# Replacements in a minibinder against UPF0260 protein DCX19_00220

The binder covers a surface of the bacterial UPF0260 protein DCX19_00220 made up of an exposed strand, an acidic turn, a tyrosine-rich loop and a short helical segment. The starting design, a 75-residue minibinder, pairs a strand with the target's strand and lays two helices across the turn and loop. All structures and outcomes here are computed predictions, untested by experiment.

Target sequence: MGANEPFWKTKKLSEMTAAEWESLCDGCGKCCLEKVVFEDDGTLAFTNIACKLLDRTTCRCRHYEHRERYVPECKRITPEMLKYYYWLPKTCAYRLLNEGKPLPSWHPLVTGSPMSVRLANMSASGRCVPPKPEEEFQDYIVEWDDL

Starting binder sequence: QRSYRLFRELGLTPDSRLEFMIEMLGKHLARYEAIEDPEEKRAVLERMRRFLRVNLKVYRRLLRAEEEEEEEEEQ

Modelled complex:
């Protein structure tokens, strides 16, 4: 009985197909939250302000294939970007796998359900606000345990 | 209220982080030089030390990541 281990346990990130790579995203939407870097100490902080393209209910990008047309600064999660992964939420599958850690028990690939992220309260859905003026970002800083 | 930059406007590379550090350390140095009170100067030094600790950790991680990528490409 050849019970093969899942691809994310046996493949290097560089060896994954495009379909496998995209399936790692848990759909949490947290990487699409605005972030600030404080000038006095250089620390990164998340806000609960969503990117203008994020559907705040489904946590899907409205223009995923062409998102740079609308948000040129969008930082795509690619194998090349992962060498600079320090800004990703701590629950992000790409970050976890890049650090040699397992997928969380609530990850859709583990549970077989795309709803498990929201049920575990690990999604930005219902926790984020629409775009705000840049000068107000400090008022929206959050310290969620899952960032 | 603290001053901040939008993260999406910053580059992700080691050079981008170094440029950010150079700019901010210049500001800290100017503040240090303008202060006459020894206790206030010491406080600025402590803030500069904290700034360096955070940003050098990020910078070293970015450099290591580039070095590891170069080694993999040579295989």
């Amino acid at each position: 009985m050849g019970a093969n281990e899942p691809f994310w346990k046996t493949k290097k990130l560089s060896e994954m197909t495009a379909a496998e790579w995209e399936s790692l995203c848990d759909g949490c939407g947290k990487c699409c939250l605005e972030k600030v870097v404080f000038e006095d100490d250089g620390t990164l902080a998340f806000t609960n302000i969503a990117c203008k393209l994020l559907d705040r209910t489904t946590c899907r990008c409205r223009h995923y294939e062409h998102r740079e047309r609308y948000v040129p600064e969008c930082k795509r999660i690619t194998p090349e970007m992962l060498k600079y992964y320090y800004w990703l939420p701590k629950t992000c599958a790409y970050r976890l796998l890049n650090e040699g850690k397992p997928l969380p028990s609530w990850h859709p690939l583990v549970t077989g359900s795309p709803m498990s992220v929201r049920l575990a309260n690990m999604s930005a859905s219902g926790r984020c606000v629409p775009p705000k003026p840049e000068e107000e970002f400090q008022d929206y800083i959050v310290e969620w345990d899952d960032l | 209220q603290r001053s901040y930059r939008l993260f999406r406007e910053l580059g992700l590379t080691p050079d981008s982080r170094l440029e950010f550090m150079i700019e901010m350390l210049g500001k800290h140095l100017a503040r240090y030089e303008a202060i006459e009170d020894p206790e206030e100067k010491r406080a600025v030094l402590e803030r500069m030390r904290r700034f360096l600790r955070v940003n050098l950790k990020v910078y070293r991680r970015l450099l290591r990541a580039e070095e590891e990528e170069e080694e993999e490409e040579e295989q």

Each trial alters the parent sequence, meaning the best design so far, and is compared with it. Replacements are always in the binder.

## Trial 1: L to P at position 6

If L is changed to P at position 6, predicted binding is about the same. Either residue rests against target E134 and F137, which suggests that the proline ring can supply the nonpolar contact at this strand position. The parent sequence keeps L6.

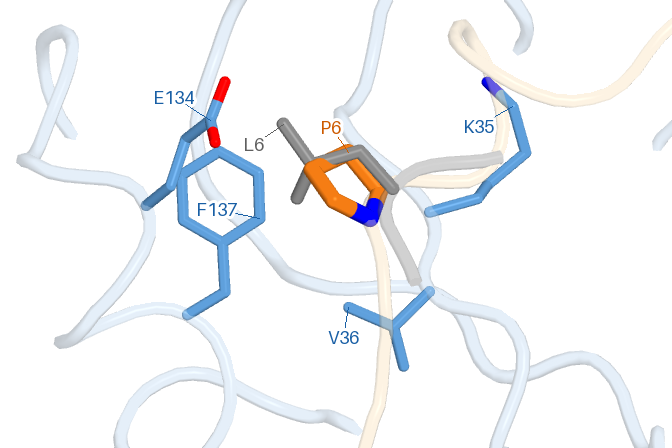
L (gray) to P (orange) at position 6, with target K35, V36, E134 and F137 in blue. Dashes in these pictures mark polar contacts in a single prediction; the text follows the consensus of the predictions, so the two can differ.

## Trial 2: R to Q at position 17

Under R to Q at position 17, modelled binding is worse. Arginine in the first helix hydrogen-bonds to target Y86, whereas glutamine finds no lasting partner, perhaps because it is too short. Hydrogen bonds from binder N55 and E66 to the target also disappear. R17 stays.

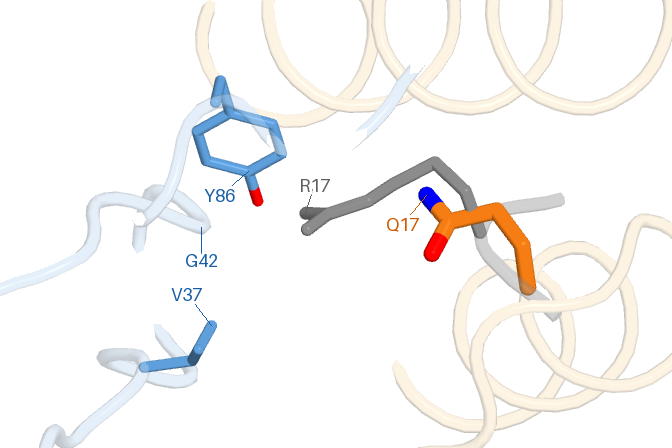
R to Q at position 17, with target V37, G42 and Y86.

## Trial 3: M to V at position 24

With M to V at position 24, the binder is expected to bind more tightly. Both side chains touch target E39 from the first helix. Nearby, binder H28 moves its hydrogen bond from the backbone of target D40 to that of E39, while binder R47 and F51 gain contacts with the same acidic turn. The compact valine may let the helices settle more closely around it. V24 enters the parent sequence.

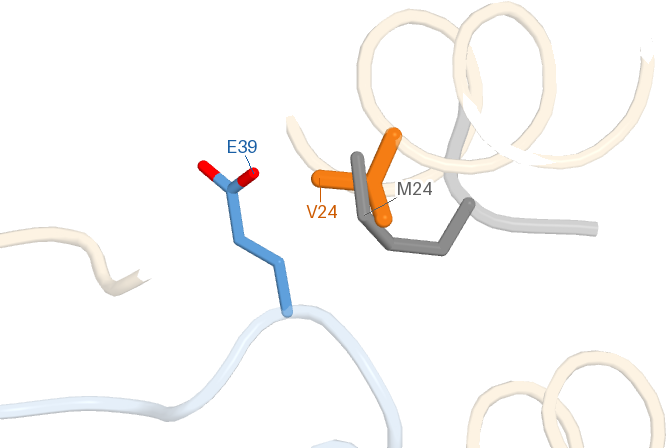
M to V at position 24, with target E39.

## Trial 4: F to W at position 20

In this model, F to W at position 20 appears to leave the binder worse at binding the target. Tryptophan keeps this first-helix position against target V37 and also reaches E39. The added contact does not explain the decline, though the larger ring may crowd the site. F20 is retained.

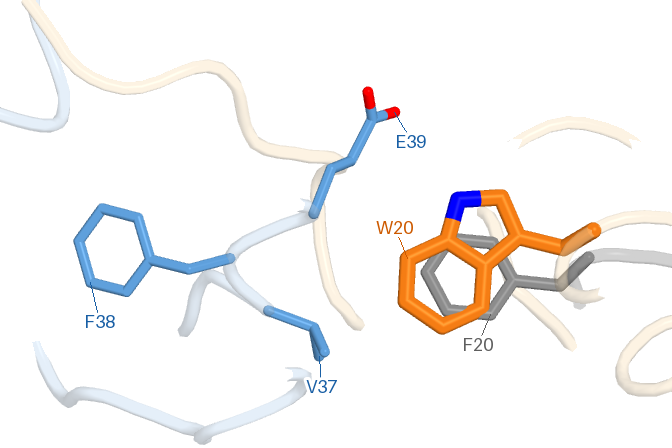
F to W at position 20, with target V37, F38 and E39.

## Trial 5: Q to L at position 1

If Q is changed to L at position 1, binding is predicted to be essentially untouched. The terminal residue only grazes target Q138 in either form, so its polarity probably matters little. The parent sequence is unchanged.

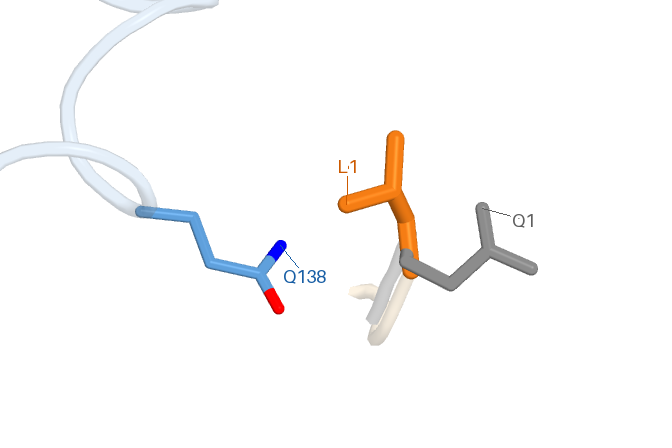
Q to L at position 1, with target Q138.

## Trial 6: F to Y at position 51 and L to G at position 62

Under F to Y at position 51 and L to G at position 62, computed binding is worse. Both lie in the second helix. Tyrosine preserves the contacts with target E39, D41 and G42, but glycine gives up most of leucine's contact with target Y84. Binder R17 and V58 also lose target Y86. Glycine removes nonpolar surface and tends to destabilize helices, although its share of the decline is not isolated. Neither replacement is kept.

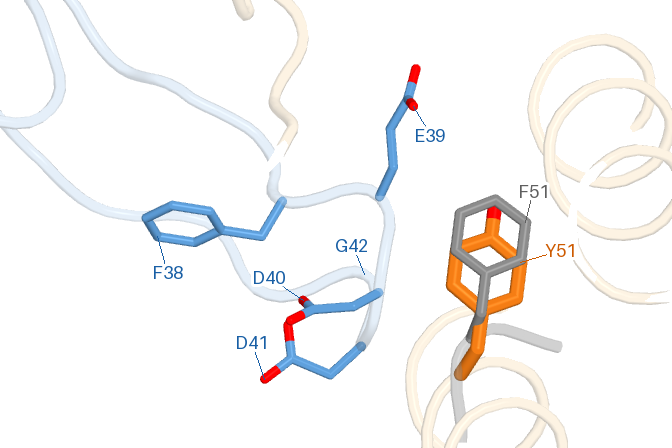
F to Y at position 51, with target E39, D41 and G42.

## Trial 7: K to R at position 27 and V to I at position 58

With K to R at position 27 and V to I at position 58, the binder is expected to bind less tightly. Arginine maintains the salt bridge from the first helix to target E39. In the second helix, isoleucine meets target Y84 where valine meets Y86. Both replacements are conservative, and the contacts offer no clear cause. Both are dropped.

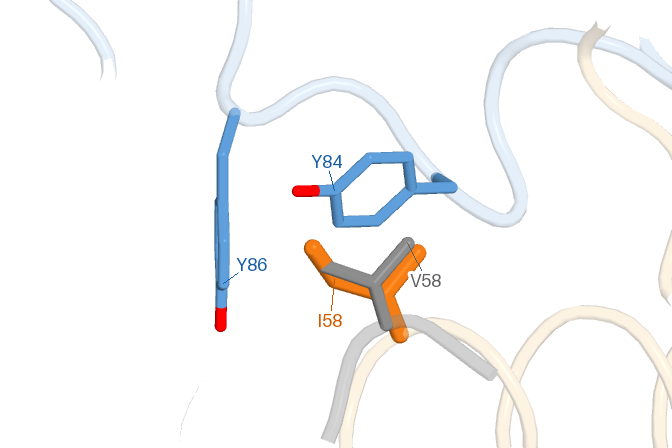
V to I at position 58, with target Y84 and Y86.

## Trial 8: Y to N at position 4 and E to R at position 68

In this model, Y to N at position 4 with E to R at position 68 appears to weaken binding. From the binder's strand, Y4 lies against target V36, F38, F137 and Q138 and hydrogen-bonds to the backbone of target E134, E135, F137 and Q138. Asparagine keeps only the V36 and F38 contacts. In the second helix, R68 touches target Y84 but forfeits glutamate's salt bridge to target K83. Either loss could be responsible, and neither replacement is kept.

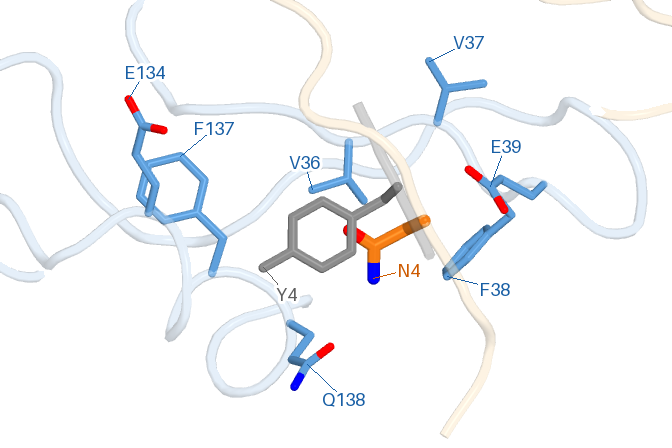
Y to N at position 4, with target V36, F38, F137 and Q138.

## Trial 9: F to H at position 51

If F is changed to H at position 51, binding is predicted to suffer. Phenylalanine covers target E39, D41 and G42. Histidine touches D41 and hydrogen-bonds to the E39 backbone, while binder H28 loses its own bond to that backbone. The smaller, polar ring seems to sacrifice coverage of the turn while merely exchanging one hydrogen bond for another. F51 stays.

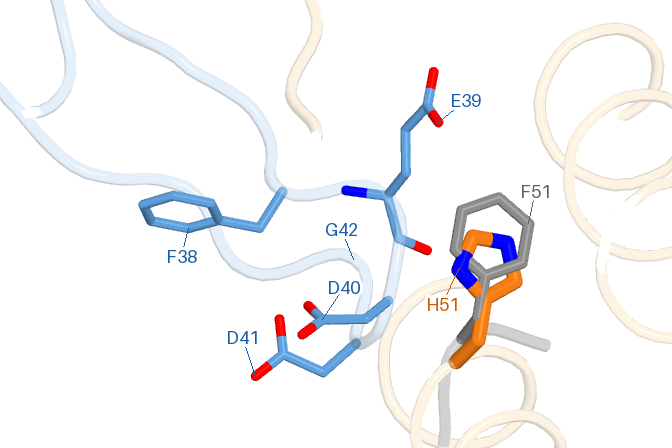
F to H at position 51, with target E39, D41 and G42.

## Trial 10: L to V at position 6

Under L to V at position 6, modelled binding is far worse. Valine still touches target E134 and F137, but binder H28 and R47 lose contact with target D40. The salt bridge from binder R8 to target E73 also breaks, as it does with the tolerated proline. Shortening the side chain is therefore unlikely to be the whole cause, and the local contacts leave the large decline unexplained. L6 is retained.

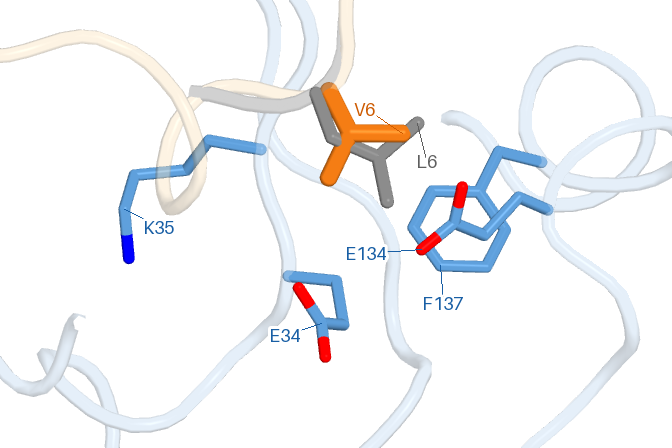
L to V at position 6, with target E34, K35, E134 and F137.

## Trial 11: V to N at position 24

With V to N at position 24, the binder is expected to bind far less tightly. Asparagine remains against target E39, but binder R5 loses its salt bridge to that residue, and binder R47 and V54 lose contact with the turn. A polar amide that favors helices poorly may disturb the packing around target E39. The parent sequence keeps V24.

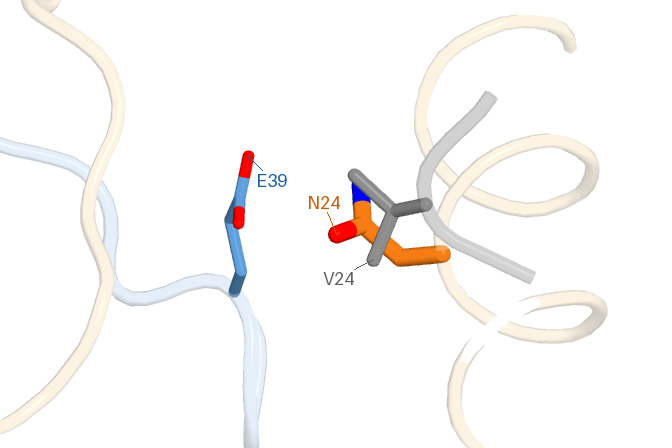
V to N at position 24, with target E39.

## Trial 12: L to H at position 12 and V to R at position 54

In this model, L to H at position 12 with V to R at position 54 appears to leave the binder better at binding the target. In the binder's loop, histidine keeps leucine's contact with target K75 but loses Y84. In the second helix, valine touches only target G42, whereas arginine adds a salt bridge to target D41 and hydrogen bonds to its backbone and to target T43. A long, positive side chain plausibly suits the acidic turn, though the two effects are not separated. Both replacements enter the parent sequence.

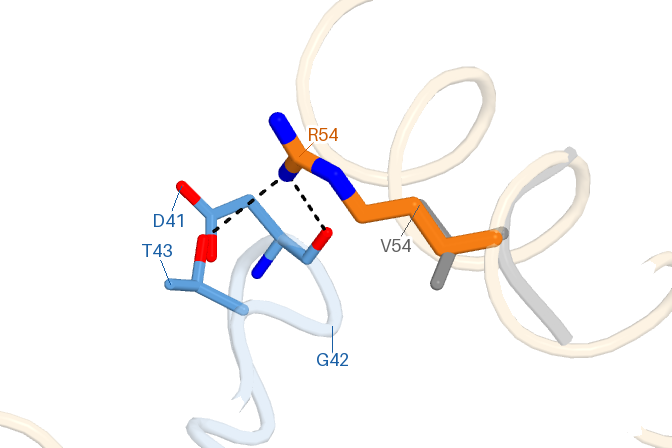
V to R at position 54, with target D41, G42 and T43.

## Trial 13: R to E at position 61

If R is changed to E at position 61, binding is predicted to improve. Arginine in the second helix hydrogen-bonds to the backbone of target K83 and leans on Y86, while glutamate lies against target K83 and Y84. Binder H12 gains a hydrogen bond to the backbone of target E73, and binder E69 a salt bridge to target K75. Negative charge may be more comfortable beside target K83, although E61 forms no salt bridge itself. E61 is carried forward.

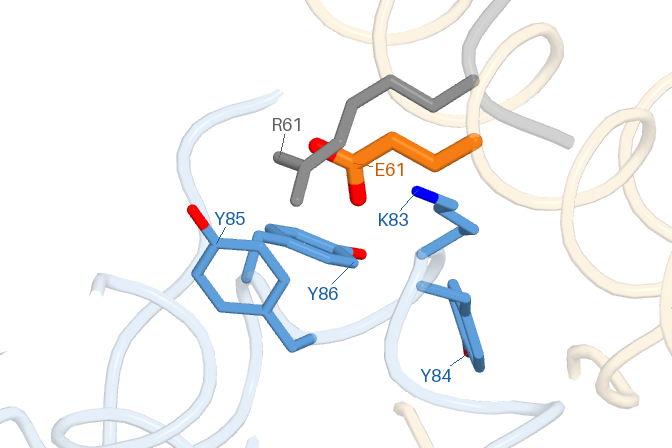
R to E at position 61, with target K83, Y84 and Y86.

## Trial 14: R to F at position 5 and E to N at position 61

Under R to F at position 5 and E to N at position 61, computed binding is far worse. Phenylalanine preserves the strand's backbone pairing with target V37 but touches target E39 without arginine's salt bridge. Asparagine stays against target K83 and Y84 and adds a hydrogen bond to the K83 backbone. Binder H12 loses its bonds to target E73 and Y84. Removing either charge could contribute, and both replacements are discarded.

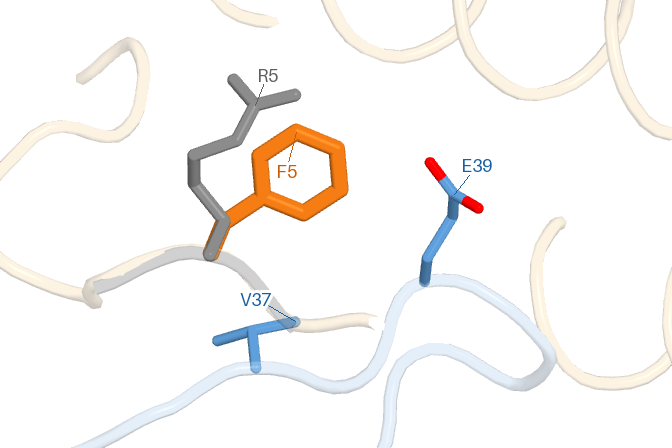
R to F at position 5, with target V37 and E39.

## Trial 15: Y to N at position 4 and R to Y at position 54

With Y to N at position 4 and R to Y at position 54, the binder is expected to bind far less tightly. Asparagine again loses tyrosine's hold on the target helix spanning E134 to Q138. Binder Y54 touches target G42, T43 and Y86 but lacks arginine's salt bridge and hydrogen bonds. Polar contacts vanish at both sites, so neither replacement can be singled out. The parent sequence stands.

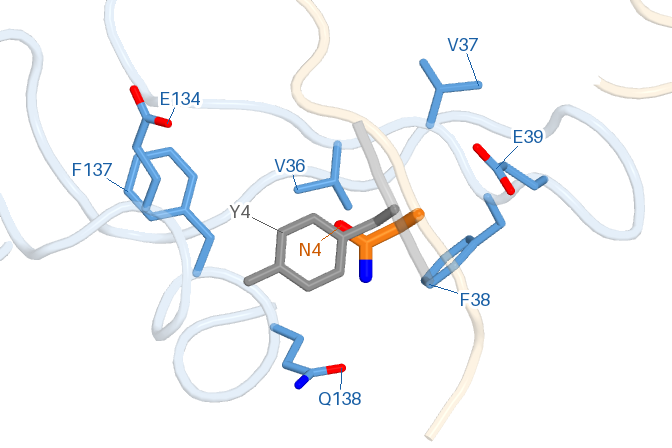
Y to N at position 4, with target V36, F38, E134, F137 and Q138.

## Trial 16: V to Y at position 24 and R to Q at position 54

In this model, V to Y at position 24 with R to Q at position 54 appears to weaken binding greatly. Tyrosine still touches target E39, but binder R5 loses its salt bridge there, possibly through crowding. Neutral glutamine reduces arginine's network at the turn to a simple contact with target D41. Either replacement may be costly, and neither is kept.

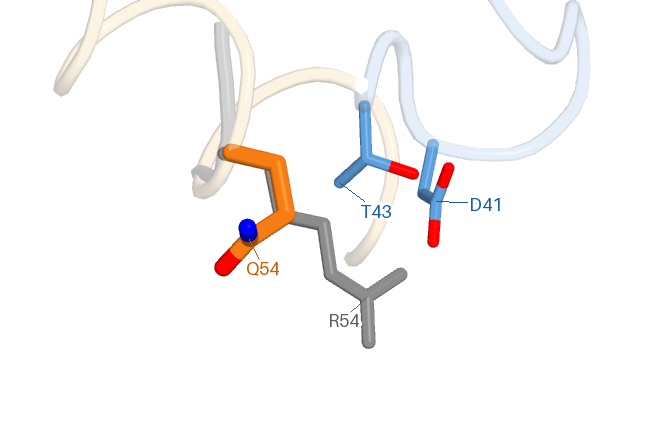
R to Q at position 54, with target D41 and T43 and the old binder superimposed on the new pose.

## The resulting design

The best design overall comes from trial 13 and carries H12, V24, R54 and E61. It is predicted to bind far better than the starting design, and its interface is modelled with confidence.

Final binder sequence: QRSYRLFRELGHTPDSRLEFMIEVLGKHLARYEAIEDPEEKRAVLERMRRFLRRNLKVYRELLRAEEEEEEEEEQ

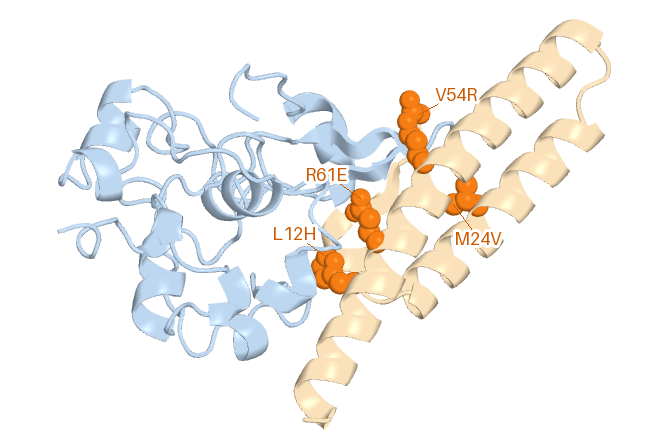
The final complex, with the target pale blue, the binder pale orange and side chains that differ from the start as orange spheres.

## What this target wants from a binder

The predictions favor a binder whose backbone at positions 3, 5 and 7 pairs with target E39, V37 and K35. Along this stretch, tyrosine at position 4 links the target's strand to its helix, and leucine or proline at position 6 meets target F137.

Around the acidic turn, they favor positive side chains combined with well-fitted nonpolar ones. Binder R2, R5, K27 and R54 form salt bridges there, position 24 does best with a compact valine, and positions 20 and 51 with phenylalanine. At the tyrosine-rich loop, the preferred design has R17 reaching target Y86, nonpolar V58 and L62 against the target's tyrosines, and acidic E61 and E68 beside target K83.

Single replacements argue against valine at position 6, glutamine at 17, tryptophan at 20, asparagine at 24 and histidine at 51. With less certainty, because the evidence comes from pairs, the predictions also disfavor shrinking binder Y4 or L62, placing a bulky ring at position 24, and giving up the salt bridges of binder R5, R54 or E68.